The target was thioredoxin from Sandaracinus amylolyticus, a member of a family of small disulfide-reducing proteins. The site was a mostly helical patch near its N-terminus, where hydrophobic side chains lay among aspartates.

Target: MTKHLISVDDLGFDVDVLGSELPVLVEATSRWCGPCRAQHVILERIAAQLAGRVRVVLLDIEQAPVTTVRLGIRGTPTIMLFAGGREIARQTGLTPETIVRRMIEPALAA

Starting nanobody: QVQLQESGGGLVQAGGSLRLSCAASGRHFPSVSFGWFRQAPGKEREFVAAVRGAGPRGYNADSVKGRFTISRDNAKNTVSLQMNSLKPEDTAVYYCAARVGFKSYEERKFYWGQGTQVTVSS

The two are predicted to dock like this:
Amino acid sequence: MTKHLISVDDLGFDVDVLGSELPVLVEATSRWCGPCRAQHVILERIAAQLAGRVRVVLLDIEQAPVTTVRLGIRGTPTIMLFAGGREIARQTGLTPETIVRRMIEPALAA
Amino acid sequence: QVQLQESGGGLVQAGGSLRLSCAASGRHFPSVSFGWFRQAPGKEREFVAAVRGAGPRGYNADSVKGRFTISRDNAKNTVSLQMNSLKPEDTAVYYCAARVGFKSYEERKFYWGQGTQVTVSS
Repeated sequence: MTKHLISVDDLGFDVDVLGSELPVLVEATSRWCGPCRAQHVILERIAAQLAGRVRVVLLDIEQAPVTTVRLGIRGTPTIMLFAGGREIARQTGLTPETIVRRMIEPALAA
Repeated sequence: QVQLQESGGGLVQAGGSLRLSCAASGRHFPSVSFGWFRQAPGKEREFVAAVRGAGPRGYNADSVKGRFTISRDNAKNTVSLQMNSLKPEDTAVYYCAARVGFKSYEERKFYWGQGTQVTVSS
């Protein structure tokens, strides 16, 4: 159970990600994605440490086909950072915590 | 297991208004989140508006902000889309979508309606 991660789908993406006042870190995930388990652990730590400063969400590509096409997601995990209603960074594949934190830092400074 | 029925599409002149409606039939426990999407010829289906769970607040895509208003009737599990100041670029098939929150994995499904054509003439 992920305490700090929420799931978004095609109905929630614009509301919870693009409409968020906080920067939003999105993991595109799938239940058939082995590396995604490791990515979830990393993202839970980040979500806990940055609660109130960054929102972290999971996008299940099986449950969000419209958004998957819209964002051009080609594989899982894919880590995307949104701020001000726009995607500002992306990493494809299992992404180490240090790199995820580096992705986020510009949005925290702004 | 959940069926969505759209109504209200049609032909309208630019600058005009149209109201779409969508009803969910079937099992509706717990609360339903509703949304509207659209797909123009040769384009990908895109988000238009949504209202989550039991909350009263709707959210709109930037392309329709100020012109479209989503509203819901929680007692009837219906959602409407009021479309004002219509433009030719709003021409598309409009789809109602629902996420029904059941407790089991197999019951948490995202459902689409059949779509209703909206055509805005210049």

Numbering ran sequentially along each chain, not by an antibody scheme. Nothing was measured at the bench; all structures and binding effects were computational predictions.

Initially, nanobody S33, F37 and F110 met target L11, while R99 and R52 formed salt bridges to target D9 and D16. Framework residues also covered target D10, D14, V66 and V69. Each mutant was made from the best nanobody so far, the template, and compared with it.

The first mutant was G35E/R52K/Y105R. G35 had grazed target L11, R52 had contacted V15 and D16, and Y105 had rested on target R31. Predicted binding was weaker, and no reliable pose emerged. A carboxylate beside a leucine, or one arginine facing another, could have been responsible.

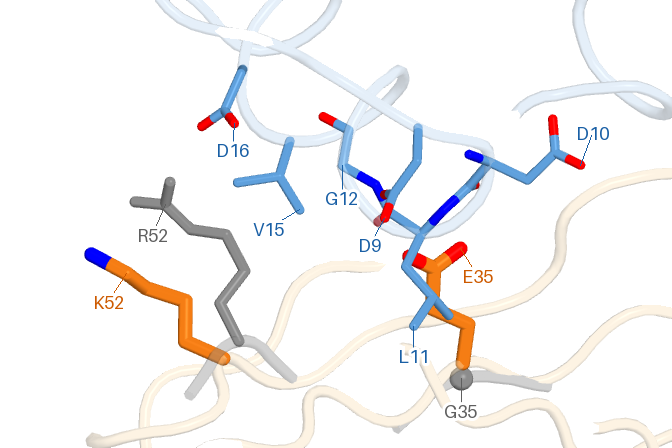
R52K and G35E on the template's pose near target L11, V15 and D16, with old side chains gray, new ones orange and target residues blue. Here and below, any dashes link polar atoms that lie close in one sampled model; the text counts only contacts that most of the models share.

In S31I/S33I/F110L, nanobody S31 had made no persistent contact, S33 had touched target L11, and F110 had covered D9, D10 and L11. Predicted binding improved, and this became the template. I33 and L110 kept the same partners and I31 stayed free; nanobody A97 gained L11, while W112 lost V66. Aliphatic side chains probably fitted better around the target leucine, though no mutation was isolated.

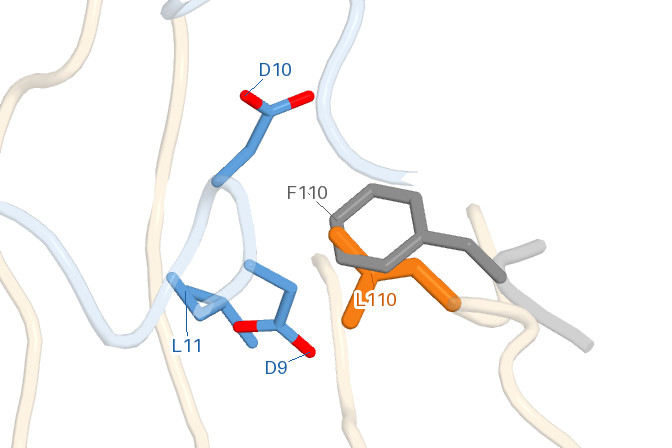
F110L beside target D9, D10 and L11.

A54R/F102Y/K103F changed three loop residues that had no lasting contact with the target. The mutant underperformed badly in silico and could not be placed with confidence. The contacts offered no explanation, though loop shape may have changed.

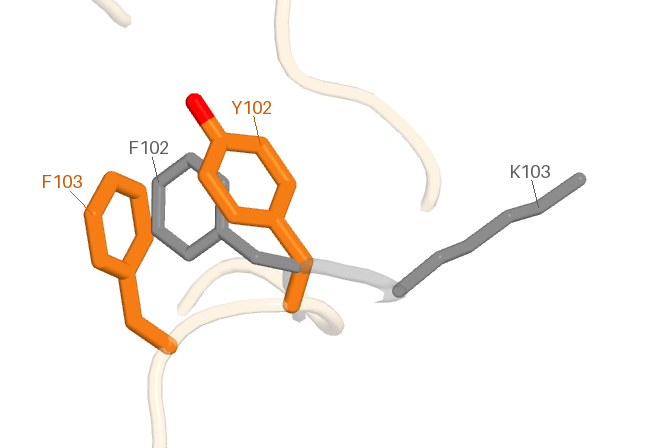
K103F and F102Y on the template's pose, with no target residue close enough to draw.

A50E/R52L/R99K altered an alanine that brushed target L11 and V15, along with the arginines paired with D16 and D9. Predicted affinity fell sharply, leaving no trustworthy pose. Removing a positive charge and adding a negative one probably suited this acidic surface poorly.

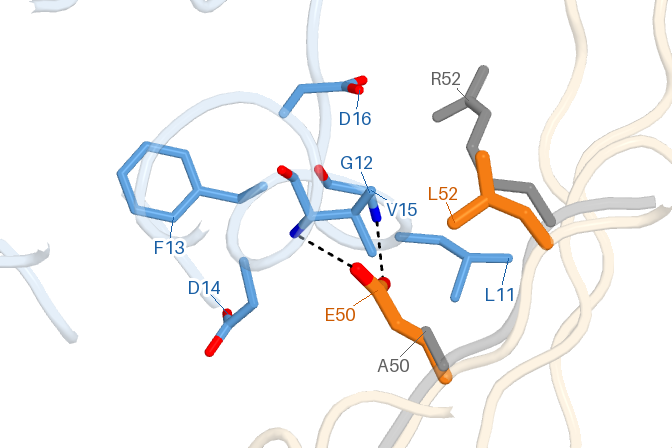
A50E and R52L near target L11, V15 and D16.

Next came R52K/G55S/G101L. R52 had bridged to target D16, and neither glycine had held a contact. Predicted binding was stronger, so all three were carried forward. K52 kept the salt bridge, and S55 and L101 stayed off the target. Nanobody Y105 gained a backbone hydrogen bond to Q63, perhaps through a shift in CDR3. Lysine was evidently acceptable at 52, making it an unlikely culprit in the first mutant.

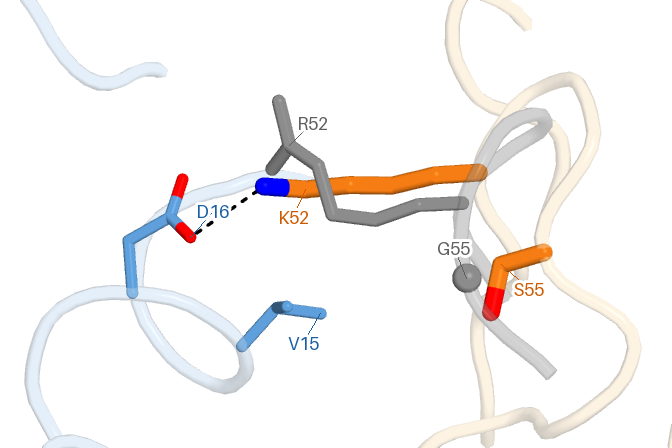
R52K and G55S with target V15 and D16.

R99L/Y105E replaced the arginine paired with target D9 and a tyrosine that by then lay against target R31, D60 and Q63, hydrogen-bonding to D60, E62 and Q63. The pair was predicted to be damaging. L99 touched D9 without a salt bridge, E105 held no contact, and nanobody Y59 lost D14. Target D60 and E62 may have repelled the glutamate.

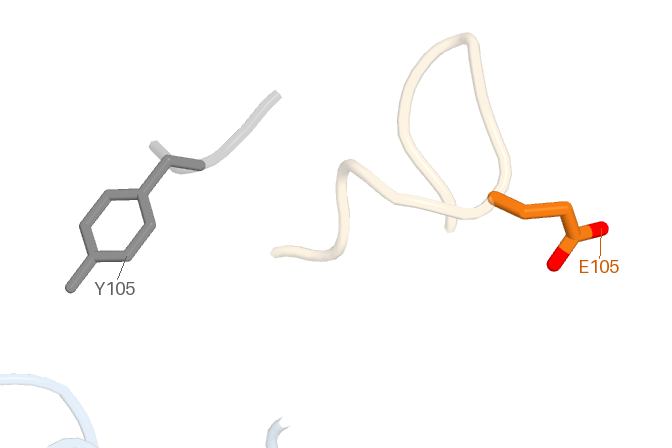
Y105E, with the template laid onto the new pose and no target residue within drawing range.

In I33G/R99I/R108D, the original residues had met target L11, D9 and Q63, respectively. Predicted binding was greatly reduced, and the pose was uncertain. Glycine offered L11 no side chain, and trading two arginines for isoleucine and aspartate probably undermined charge complementarity.

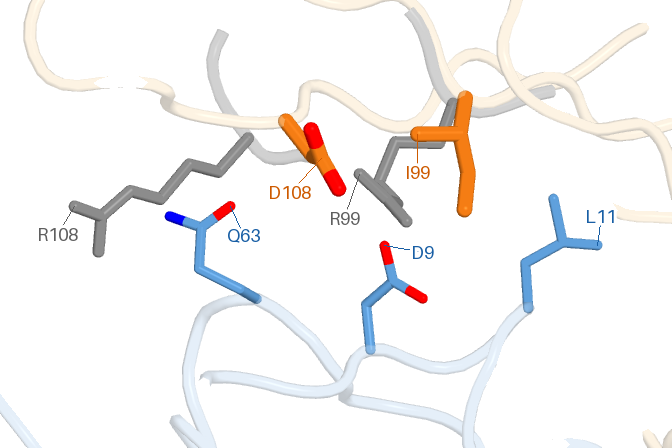
R99I and R108D with target D9, L11 and Q63.

A98V/Y105D/R108N involved an alanine at the edge of target L11, the tyrosine beside R31, D60, E62 and Q63, and the arginine on Q63. It underperformed the template in silico. V98 still only skimmed L11, while D105 and N108 made no stable contact, perhaps being too short to reach.

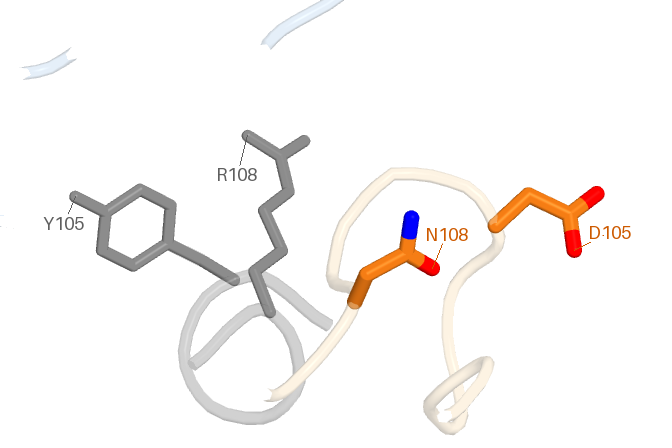
Y105D and R108N, with the template laid onto the new pose and no target residue near enough to show.

G35M/Y105D/L110A changed the same tyrosine, the glycine just touching target L11, and the leucine over D9, D10 and L11. Predicted affinity fell steeply, with no dependable pose. Beyond losing the tyrosine, the mutant may have crowded L11 at 35 while uncovering it at 110.

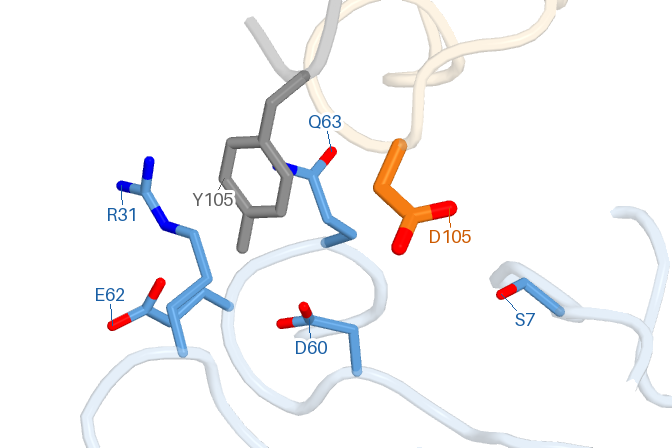
Y105D on the template's pose among target R31, D60, E62 and Q63.

F34W/R99Y altered a phenylalanine in marginal contact with target L11 and the salt-bridge partner of D9. Predicted binding was much weaker, and no convincing complex was found. Tyrosine could not supply the charge, and tryptophan may have strained the nanobody's core.

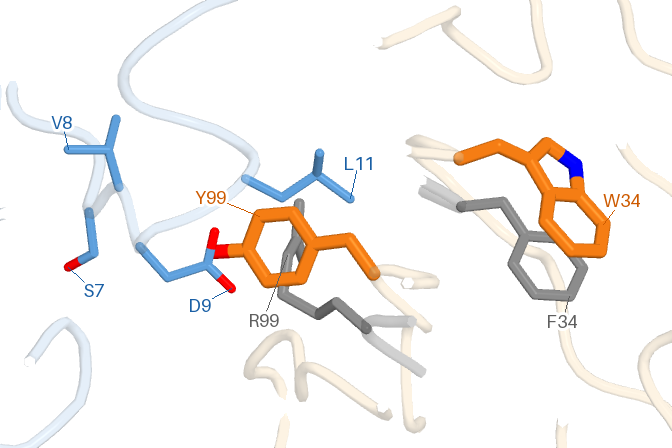
R99Y and F34W near target S7, D9 and L11.

In I33S/Y105N/K109H, I33 had rested on target L11, Y105 on the patch around D60, and K109 had made a backbone hydrogen bond to Q63. Predicted binding was reduced. S33 still met L11, but N105 and H109 held no contacts. Since even a neutral residue at 105 disengaged, charge repulsion was probably not the whole story there.

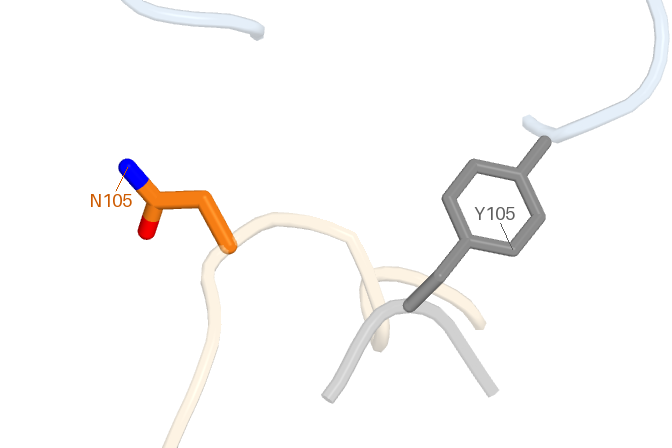
Y105N, with the template laid onto the new pose and no target residue in range.

G35I/Y59K/K109N replaced the glycine bordering target L11, a tyrosine lying across D14, V15 and G19, and the lysine bonded to Q63. The set was predicted to be highly damaging, and its pose was unresolved. Isoleucine may have lacked room, and lysine could not offer the ring's flat face.

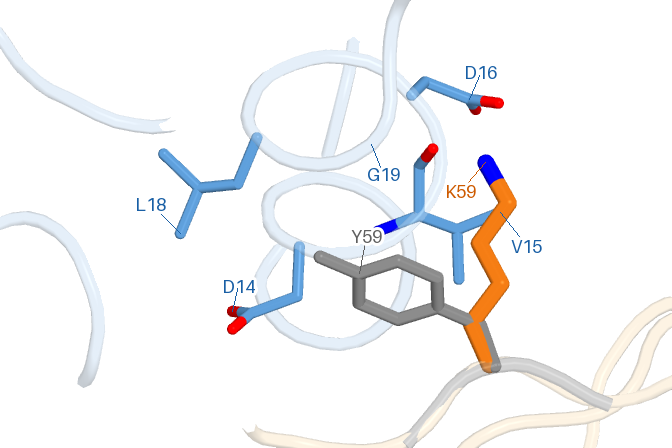
Y59K on the template's pose beside target D14, V15 and G19.

Y59L/A98V/R108W changed that tyrosine again, plus the alanine near target L11 and the arginine on Q63. Predicted affinity dropped markedly. L59 retained only D14, V98 and W108 made glancing contacts, and nanobody Y105 lost R31 and D60. Uncovering target V15 and G19 was a plausible cost.

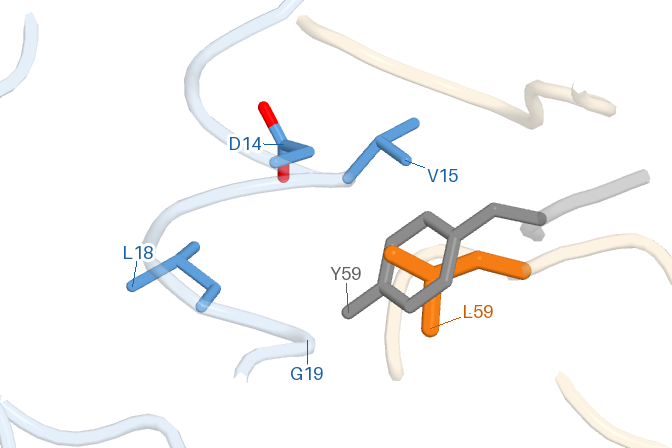
Y59L with target D14, V15, L18 and G19.

For I33L/R108P/L110I, the outgoing residues had touched target L11, Q63, and D9 through L11, respectively. Predicted binding was essentially unchanged, and the template was kept. L33 reached V15 as well as L11, I110 kept the same partners, and P108 grazed D9. Nanobody Y59 lost D14, and Y105 lost R31 and its hydrogen bond to D60. The aliphatic isomers seemed interchangeable, and those lost contacts dispensable or offset.

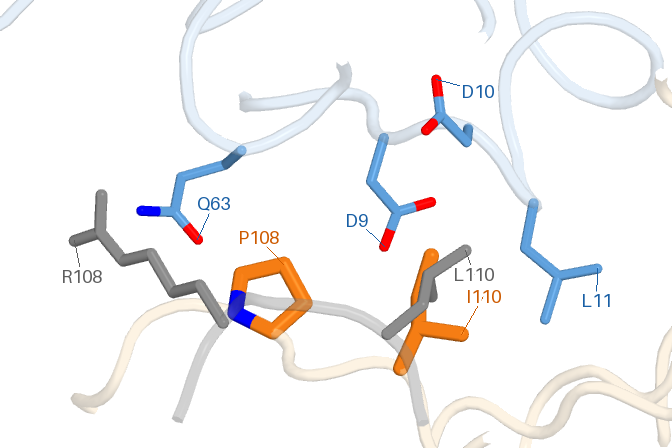
L110I and R108P with target D9, D10, L11 and Q63.

F34L/Y59D/Y105R removed three aromatics, which had lain at the fringe of target L11, over D14, V15 and G19, and around D60. In silico it underperformed by a wide margin, without a credible pose. Aspartate at 59 would have faced target D14, a likely repulsion.

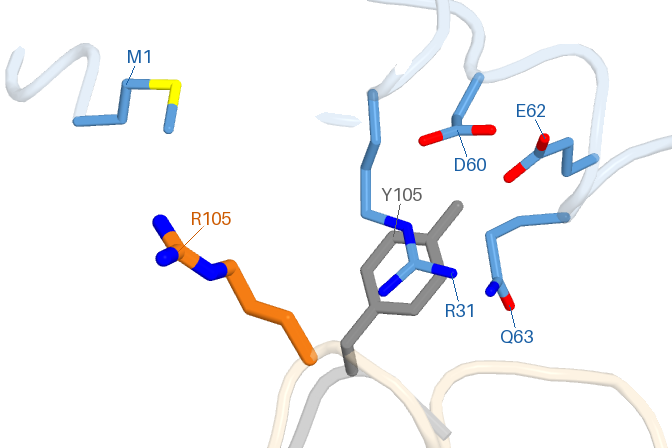
Y105R on the template's pose near target R31, D60, E62 and Q63.

G35R/Y59D/Y105H replaced both tyrosines again, with the glycine next to target L11. Predicted binding was far weaker, and placement was again unreliable. Besides the acid at 59, a bulky charged residue at 35 probably sat poorly against the leucine.

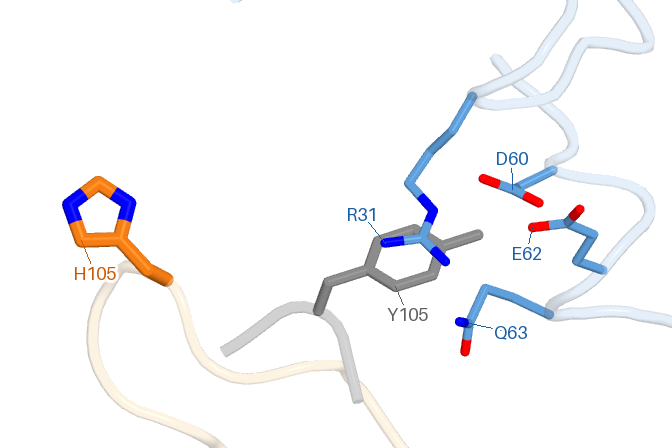
Y105H on the template's pose near target R31, D60, E62 and Q63.

In G58T/R108Y, G58 had made no regular contact and R108 had leaned on target Q63. Predicted affinity rose, and this became the template. T58 stayed off the target, while Y108 settled on I6. Nanobody R57 and R99 gained hydrogen bonds to the backbones of target G19 and S7, although Y59 lost D14, A97 lost L11 and Y105 lost R31. The ring may have found a better hydrophobic partner, or threonine may have steadied CDR2.

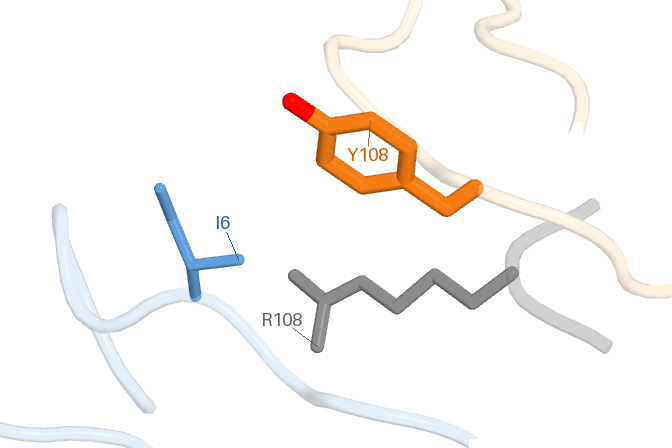
R108Y with target I6, the preceding template laid onto the new pose.

A50P/Y108F/L110R altered the alanine skirting target L11 and V15, the tyrosine on I6, and the leucine over D9, D10 and L11. Predicted binding was severely reduced, with no secure pose. Proline may have distorted its strand, or arginine buried a charge against L11; the milder Y108F could not be judged separately.

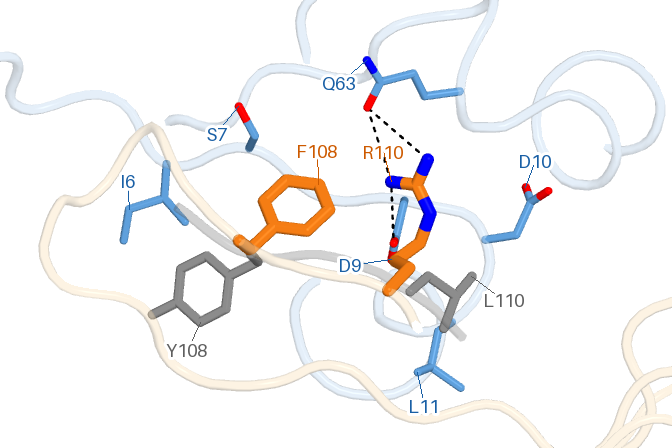
L110R and Y108F near target I6, D9, D10 and L11.

The best design overall was the G58T/R108Y mutant, which also carried S31I/S33I/F110L and R52K/G55S/G101L. Its predicted binding was much stronger than that of the starting nanobody, and its interface was modelled with confidence.

Final nanobody: QVQLQESGGGLVQAGGSLRLSCAASGRHFPIVIFGWFRQAPGKEREFVAAVKGASPRTYNADSVKGRFTISRDNAKNTVSLQMNSLKPEDTAVYYCAARVLFKSYEEYKLYWGQGTQVTVSS

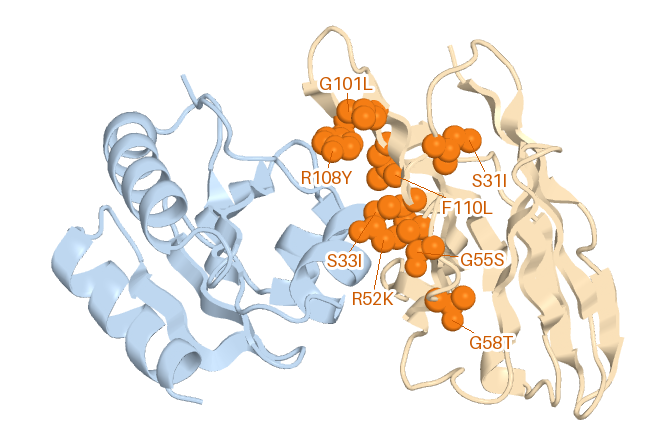
The final complex, with the target pale blue, the nanobody pale orange and side chains differing from the start as orange spheres.

The predictions favored a hydrophobic surround for target L11, made of aliphatic residues at nanobody 33 and 110 together with framework F37. They favored positive charges beside it, arginine at 99 for target D9 and lysine or arginine at 52 for D16. Tyrosines at 59 and 108 covered target V15/G19 and I6, while R57 and R99 bonded to target backbone. Framework F47, R45 and E44 held D14, V66 and V69 but were never varied. Tyrosine also seemed worth keeping at 105, since every mutant replacing it underperformed, although it was not among the final design's main contacts.

The models argued against enlarging G35, replacing F34, A50, Y59 or R99, putting a tiny or charged residue at 110, and bringing acids toward the target's carboxylates. Because mutations always came in groups, each of these preferences remained an inference.